Side-chain substitutions in a nanobody against a putative nucleotidyltransferase from Desulfosporosinus

Target sequence: MHTPTTINIIVALLANKAKEIASDKLVKVILYGSYARGDYEEWSDIDVMVLVNGDDQTTKLFEQELWKYCNDLELNYDVVLSVIVKDYNHFQNWKNVLPFYANVQNEGVVVNA

Starting nanobody (VHH, 118 residues): QVQLVEYGGGSVQAGGYLRLSCVASGSRLKLYDVGWYRQAPGKERELVASITRGGSTNYADSVKGRFTISRDNAKNTVYLQMNSLKPEDTAVYYCAAWRKSRPGLNYWGQGTQVTVSS

Predicted complex (target, then binder):
């Protein structure tokens, strides 16, 4: 089972990579799910949403680049990462309607990049 | 870079057996659902067997009871044991890996030929 300090390091590395990929399009990085709630188990996914200013094609490109970096983090730290990239305006418009976005809004912890 | 390489293909007589291996590098295969596909000349690629990250297995009807998929996560390898082979099992066999959390991102091996003669 990974320590909170190790999880914070991994998420910070991921946030830094997201800034490298998306530059001025990055809006925020949100840790959600069991690690944000504090009820995670050993093989629980580290759930991260990356919010950017971008259309579907742009968010998919950023997501695929982040997934490549996630492979490295998973090898190095023996963790499971679930990272998705969404358009910030879309998230803001639907956060009270779509159950998944509502969960991210309610339980999420903003990670600075 | 995630890479998959298939081993163990070859030629056998009908009723024979072969064991295929799919060896991964560049990631831990334990994080993936893995499947064996096959493609015979002039036919579409079809799923033969799959094993989830959690170990649940599925098989095409044409191979149930004859083929067994298994994983050895310590060796970063997935196997396909093929028993009671028939000429219609002749195909190029491919392994593929995917994760439900990363839809659209699939990794494929280059394939290994299996030939079953009457």

The site on this putative nucleotidyltransferase comprises helical residues Q64, W67, K68, C70, N71, E74 and L75, strand residues V80, L81 and S82, and loop residues W43, D45, D78 and V79. Both chains are numbered sequentially, without an antibody numbering scheme.

All structures and effects described here are computed predictions, untested by experiment. Each variant is made from the best binder so far, called the current lead, and compared with it. The first lead is the starting nanobody, which cannot be placed on the target with confidence.

1. With Y32W in place, the binder is predicted to outbind the starting nanobody. The new tryptophan, in CDR1, only grazes target N71, yet the complex now has a defined arrangement. So light a contact does not explain the gain, although the larger ring may help organize the binder's own loops. This variant becomes the current lead.

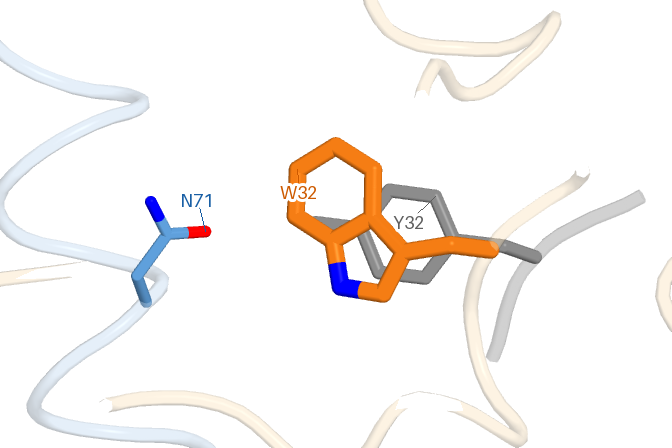
Y32W near target N71, with the old side chain in gray, the new one in orange and the target in blue. In every panel, a dashed line is a polar contact in that particular model; some don't hold up in repeat predictions, and the text doesn't count them.

2. The binder bearing R28S falls far short of the current lead in predicted binding. In the lead, this CDR1 arginine hydrogen-bonds to the backbone of target E74 and L75, lies against L75 and D78, and forms a salt bridge with D78. With serine, no reliable placement emerges. Serine is probably too short to reach and cover this patch. R28 stays.

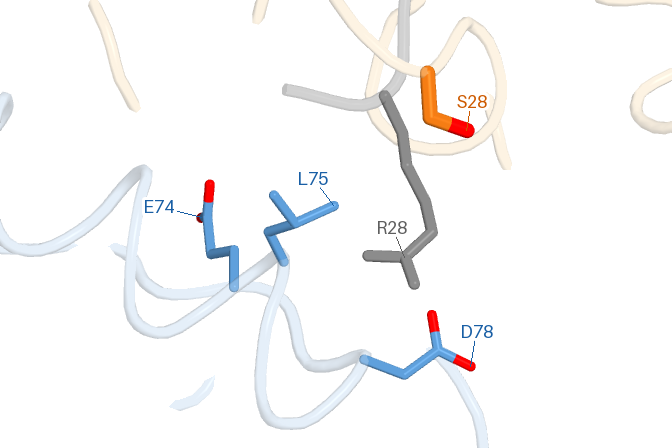
R28S with target E74, L75 and D78.

3. When introduced into this binder, G104I severely impairs modelled binding. The CDR3 glycine just brushes target Q64, and the isoleucine variant has no dependable binding mode. Glycine fits tight spaces and adopts backbone angles that a β-branched residue resists, so crowding or loop strain is a plausible cause. The substitution is discarded.

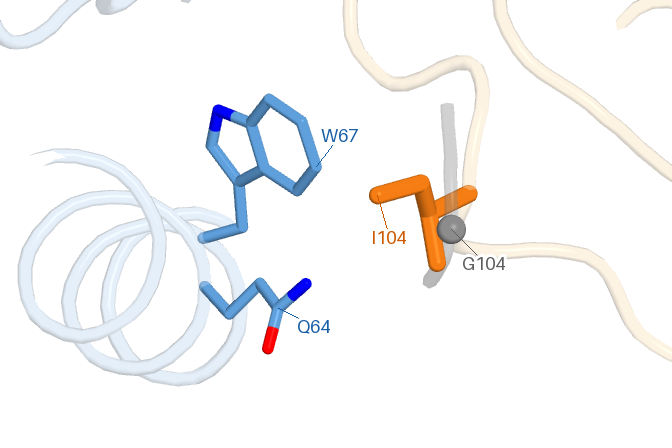
G104I with target Q64 and W67.

4. The same position receives another substitution, G104Q, and the predicted outcome is a decline in binding. Glycine's light touch on target Q64 again gives way to an uncertain complex. The penalty is smaller than with isoleucine, perhaps because glutamine is flexible and unbranched near the backbone. G104 is retained.

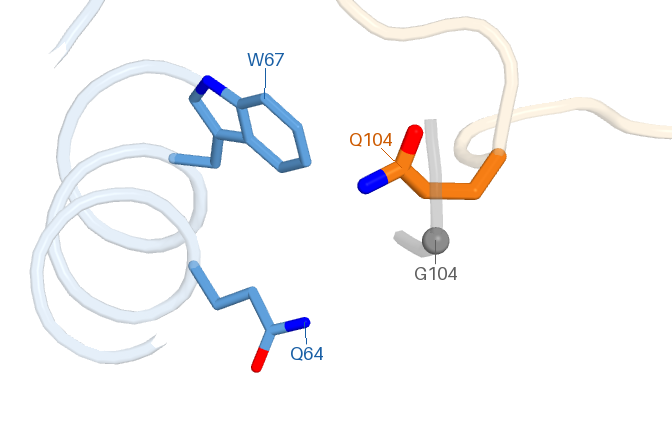
G104Q with target Q64 and W67.

5. Due to S101Y, the computed interaction is badly undermined. This CDR3 serine makes only marginal contact with target W67, and with tyrosine the binder's position becomes unclear. There is little direct contact to lose, which suggests that the bulky ring crowds the interface or reshapes the loop. The lead keeps S101.

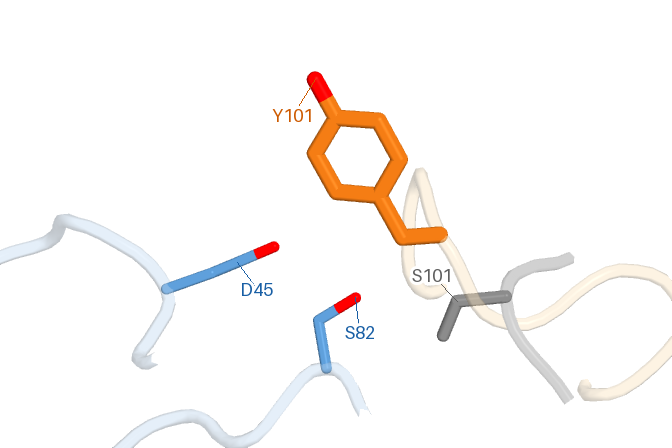
S101Y with target D45 and S82.

6. After K30F, predicted binding remains comparable to that of the current lead. The CDR1 lysine only skims target D78, and phenylalanine finds no consistent partner. Exchanging a charge for an aromatic ring to so little effect suggests a peripheral position. The substitution is not carried forward.

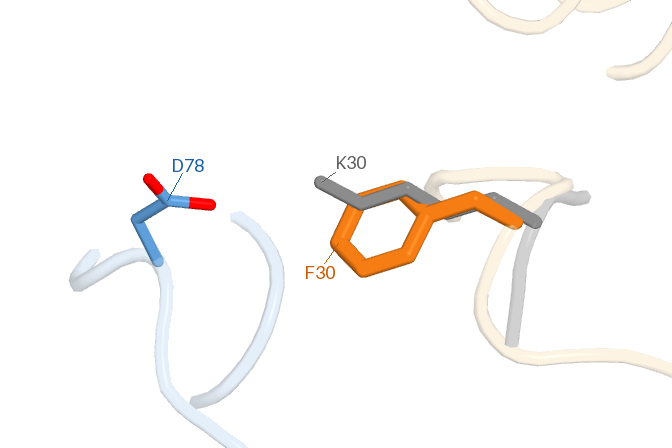
K30F with target D78.

7. With P103R in place, the binder is expected to match the current lead. The CDR3 proline rests against target W67, whereas arginine hardly meets it. Meanwhile, binder R102 gains a hydrogen bond to the W67 backbone, which may offset the lost packing. P103 remains.

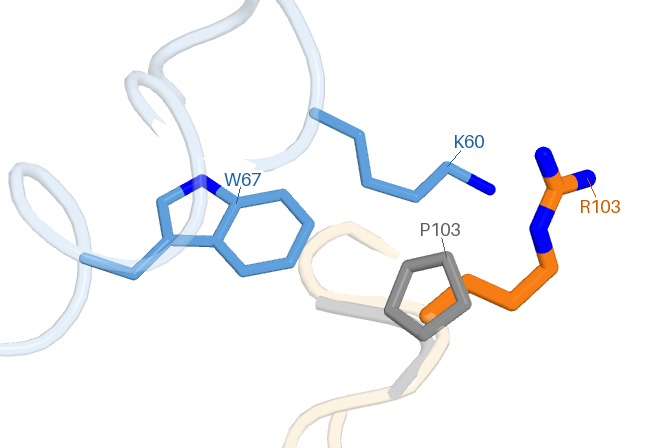
P103R with target K60 and W67.

8. The binder bearing R99K is predicted to underperform the current lead by a wide margin. R99, in CDR3, forms a salt bridge with target E74, and the lysine variant cannot be positioned reliably. Since both residues are positive, charge alone seems insufficient. The likely difference is arginine's longer reach and flat guanidinium group, which pairs well with a carboxylate. R99 stays.

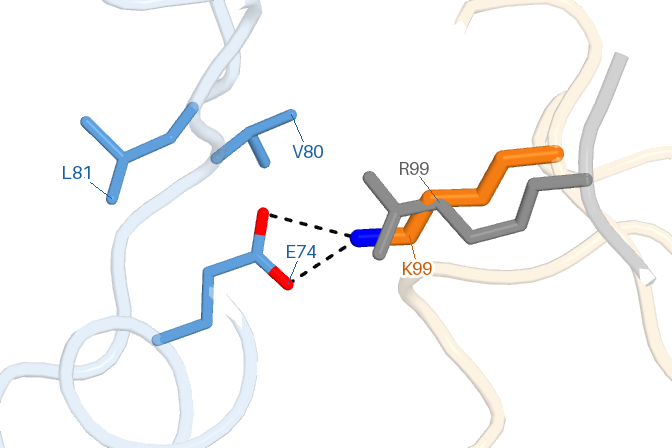
R99K with target E74, V80 and L81.

9. Introduced into the lead, R102K greatly impairs computed binding. This CDR3 arginine lies against target W67, hydrogen-bonds to N71 and the backbone of L81, and forms a salt bridge with E74. Lysine leaves the complex ill-defined. Its compact ammonium group probably cannot replace a guanidinium that donates hydrogen bonds in several directions while offering a flat face for packing. The lead is unchanged.

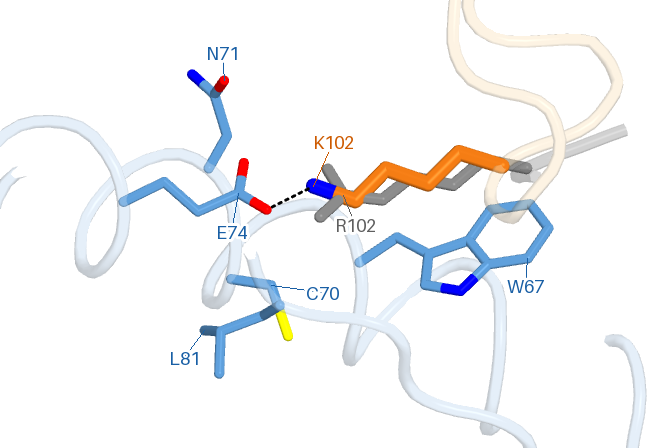
R102K with target W67, C70, N71, E74 and L81.

10. The substitution G104N is made, and the modelled result is weaker binding. The lead's glycine sits at the edge of target Q64, while the asparagine variant has no trustworthy placement. Asparagine tolerates unusual backbone angles better than most residues, but like glutamine and isoleucine it takes up space. There may simply be little room here, and glycine is kept.

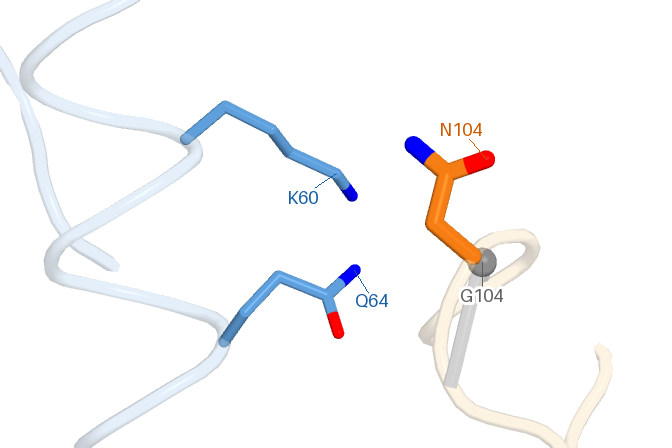
G104N laid onto the earlier design's pose, with target K60 and Q64.

11. Due to K100E and L105Y together, the predicted interaction is greatly reinforced. Both lie in CDR3. Neither lysine nor glutamate at position 100 keeps a steady contact with the target. At position 105, tyrosine preserves leucine's packing against target W67 and K68 and adds a hydrogen bond to N71, while binder R102 loses its bond to the target L81 backbone. A ring with a polar tip plausibly suits this partly aromatic, partly polar surface, but this variant cannot separate the two substitutions. Both enter the new lead.

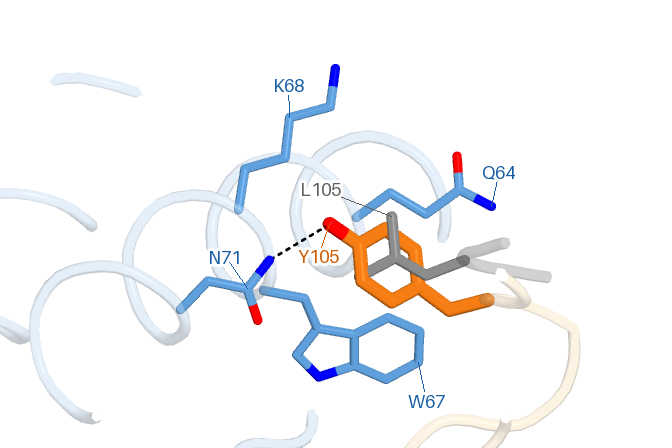
L105Y with target Q64, W67, K68 and N71.

12. After R28Y, modelled binding stays about level with the current lead. In CDR1, tyrosine keeps the packing against target L75 and the hydrogen bond to its backbone, but gives up arginine's contacts with D78 and the E74 backbone. Set beside the large loss with serine, this suggests that reach and contact with L75 matter more than positive charge. The lead retains R28.

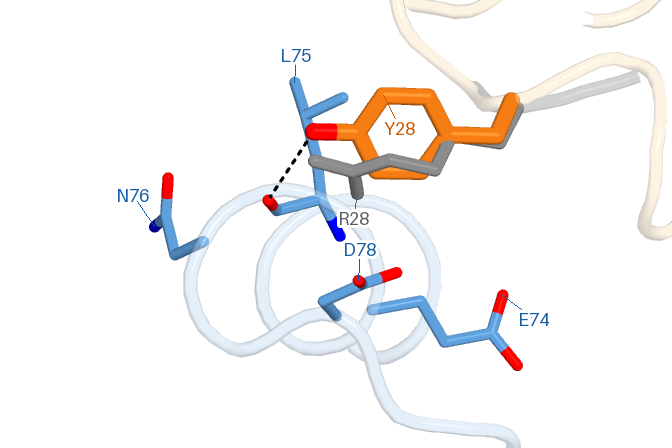
R28Y with target E74, L75, N76 and D78.

13. With Y107F in place, the binder is predicted to outbind the current lead. Removing the hydroxyl from this CDR3 residue removes its hydrogen bond to target N71 and leaves only a glancing contact. Elsewhere, binder R102 regains its bond to the target L81 backbone. Because N71 has other partners in the binder, the hydroxyl may be dispensable, and the loop may settle better without it. Y107F is carried forward.

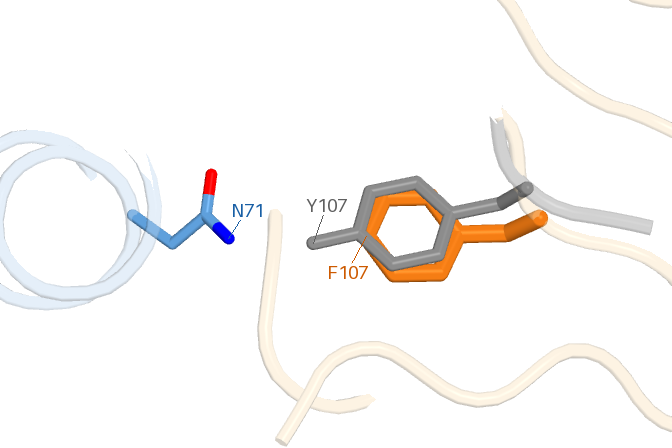
Y107F with target N71.

14. The binder bearing R99G performs far below the current lead in the predictions. Glycine removes the CDR3 side chain that forms a salt bridge with target E74 and, in this lead, a hydrogen bond to the L81 backbone. No convincing complex remains. Added flexibility may contribute, but the similar result with lysine points to a need for arginine itself. R99 is kept.

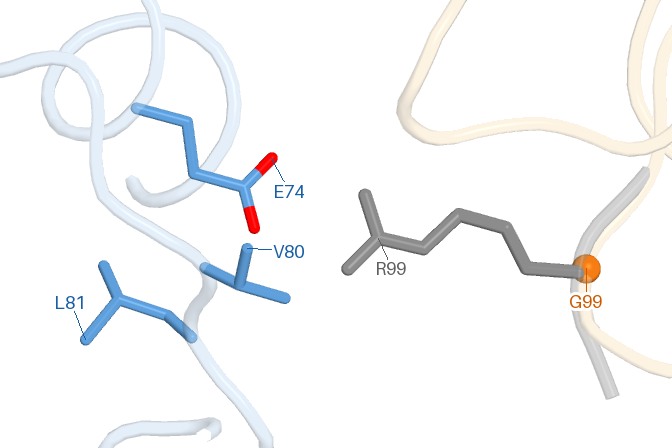
R99G laid onto the earlier design's pose, with target E74, V80 and L81.

15. When introduced into this binder, Y105L sharply impairs predicted binding. The CDR3 tyrosine nestles against target W67 and K68 and hydrogen-bonds to N71 and the K68 backbone. Leucine's side chain cannot form such bonds, and the binder's placement becomes uncertain. Because binder E100 is still present, this reversion isolates the value of tyrosine in the current lead, though it does not show what K100E contributes. Y105 stays.

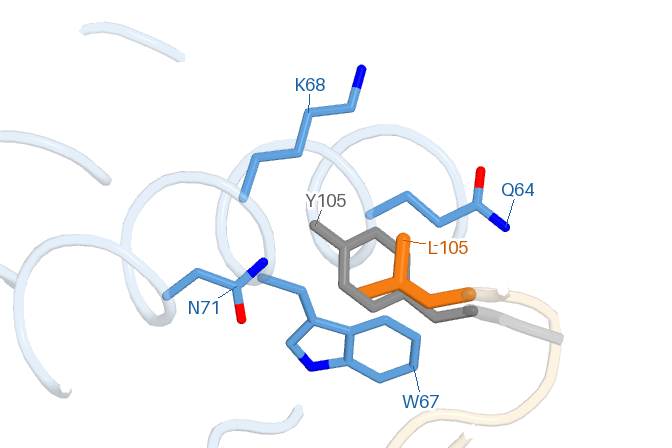
Y105L with target Q64, W67, K68 and N71.

16. A substitution is made in CDR2, G55V, and the computed outcome is essentially no change in binding. Neither glycine nor valine has a lasting contact with the target, so the added bulk presumably sits clear of the interface. The lead keeps G55.

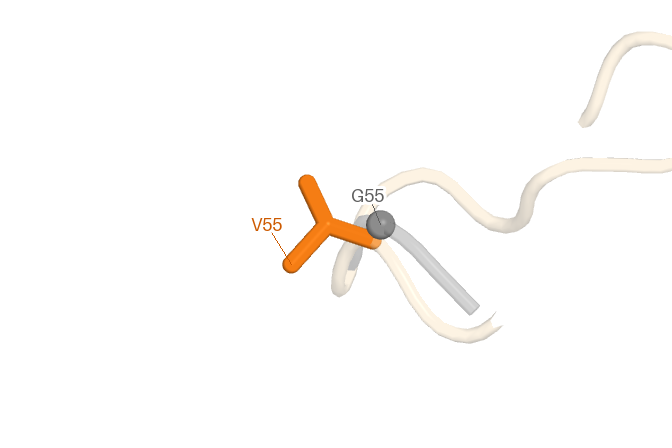
G55V, with no target residue close enough to be drawn.

17. Due to L31H, the modelled interaction is reinforced. The CDR1 leucine leans on target E74, whereas histidine hydrogen-bonds to D78 and packs against V80. Backbone contacts shift as well: binder R102 gains a hydrogen bond to target W67, binder R28 loses its bond to target E74, and binder R99 and R102 lose theirs to target L81. A polar ring probably suits this mix of acidic and nonpolar residues better than a plain hydrocarbon does. This variant becomes the current lead.

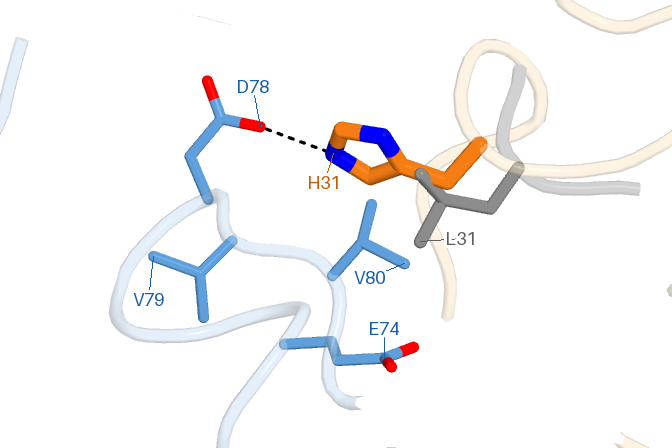
L31H with target E74, D78, V79 and V80.

18. After R102I and Y105V, predicted binding deteriorates steeply. In the lead, both CDR3 residues lie against target W67 and hydrogen-bond to N71. The arginine also engages target E74 and the W67 backbone, and the tyrosine contacts K68. Their shorter, nonpolar replacements can supply none of the polar bonds, and the complex loses its definition. Earlier variants suggest that either substitution could be harmful, but their shares cannot be separated here. Neither is adopted.

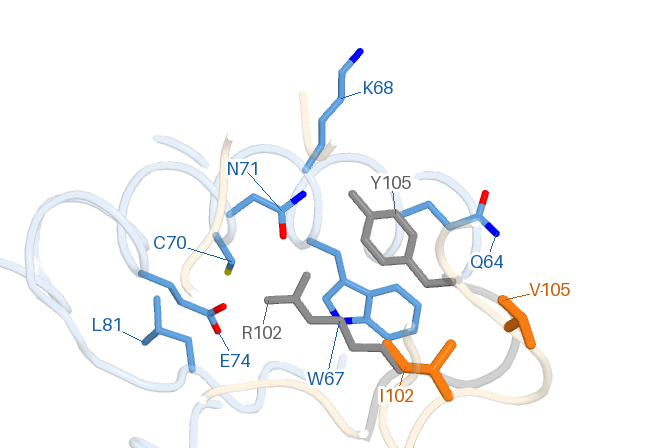
R102I and Y105V laid onto the earlier design's pose, with target Q64, W67, K68, C70, N71, E74 and L81.

The best design overall is variant 17, which carries L31H, Y32W, K100E, L105Y and Y107F. It is predicted to bind far better than the starting nanobody, and its interface is modelled with confidence.

Final sequence: QVQLVEYGGGSVQAGGYLRLSCVASGSRLKHWDVGWYRQAPGKERELVASITRGGSTNYADSVKGRFTISRDNAKNTVYLQMNSLKPEDTAVYYCAAWRESRPGYNFWGQGTQVTVSS

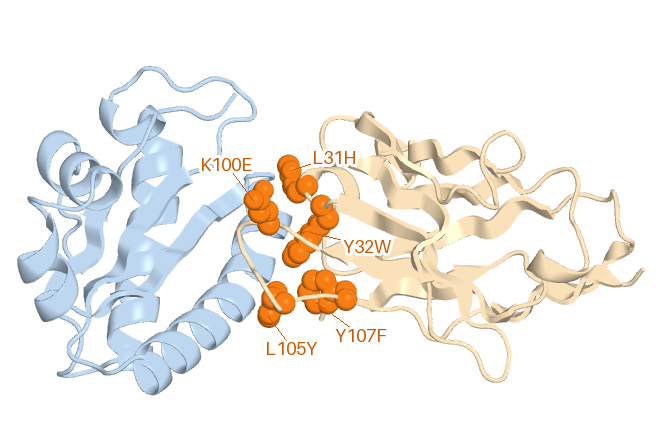
The whole final complex, with the target in pale blue, the binder in pale orange and the side chains that differ from the start as orange spheres.

The predictions favor a binder whose CDR3 meets the target helix at W67, K68, N71 and E74 with side chains that combine packing and polar bonding. Binder positions 99 and 102 call for arginine, each paired with target E74. Position 105 calls for tyrosine, which covers target W67 and K68 and hydrogen-bonds to N71. At binder position 107, phenylalanine is preferred to tyrosine despite the hydrogen bond it gives up.

In CDR1, the predictions favor histidine at position 31, facing target D78 and V80, and a long side chain capable of hydrogen bonding, arginine or tyrosine, at position 28 against target L75. Tryptophan is preferred at binder position 32, for reasons its contacts leave unclear. The final model also shows binder V2 against target N71 and a salt bridge from binder R53 to target D45, although neither position is varied. Binder K30 pairs with target D78 in that model, but tolerates phenylalanine in an earlier lead. Binder positions 55 and 103 likewise accept the substitutions tried.

The changes to avoid, according to the predictions, are replacing binder R99 or R102, even with lysine, exchanging Y105 for an aliphatic residue, shortening R28 to serine, and adding bulk at S101 or G104. Those last two residues scarcely contact the target, yet the models favor keeping them small.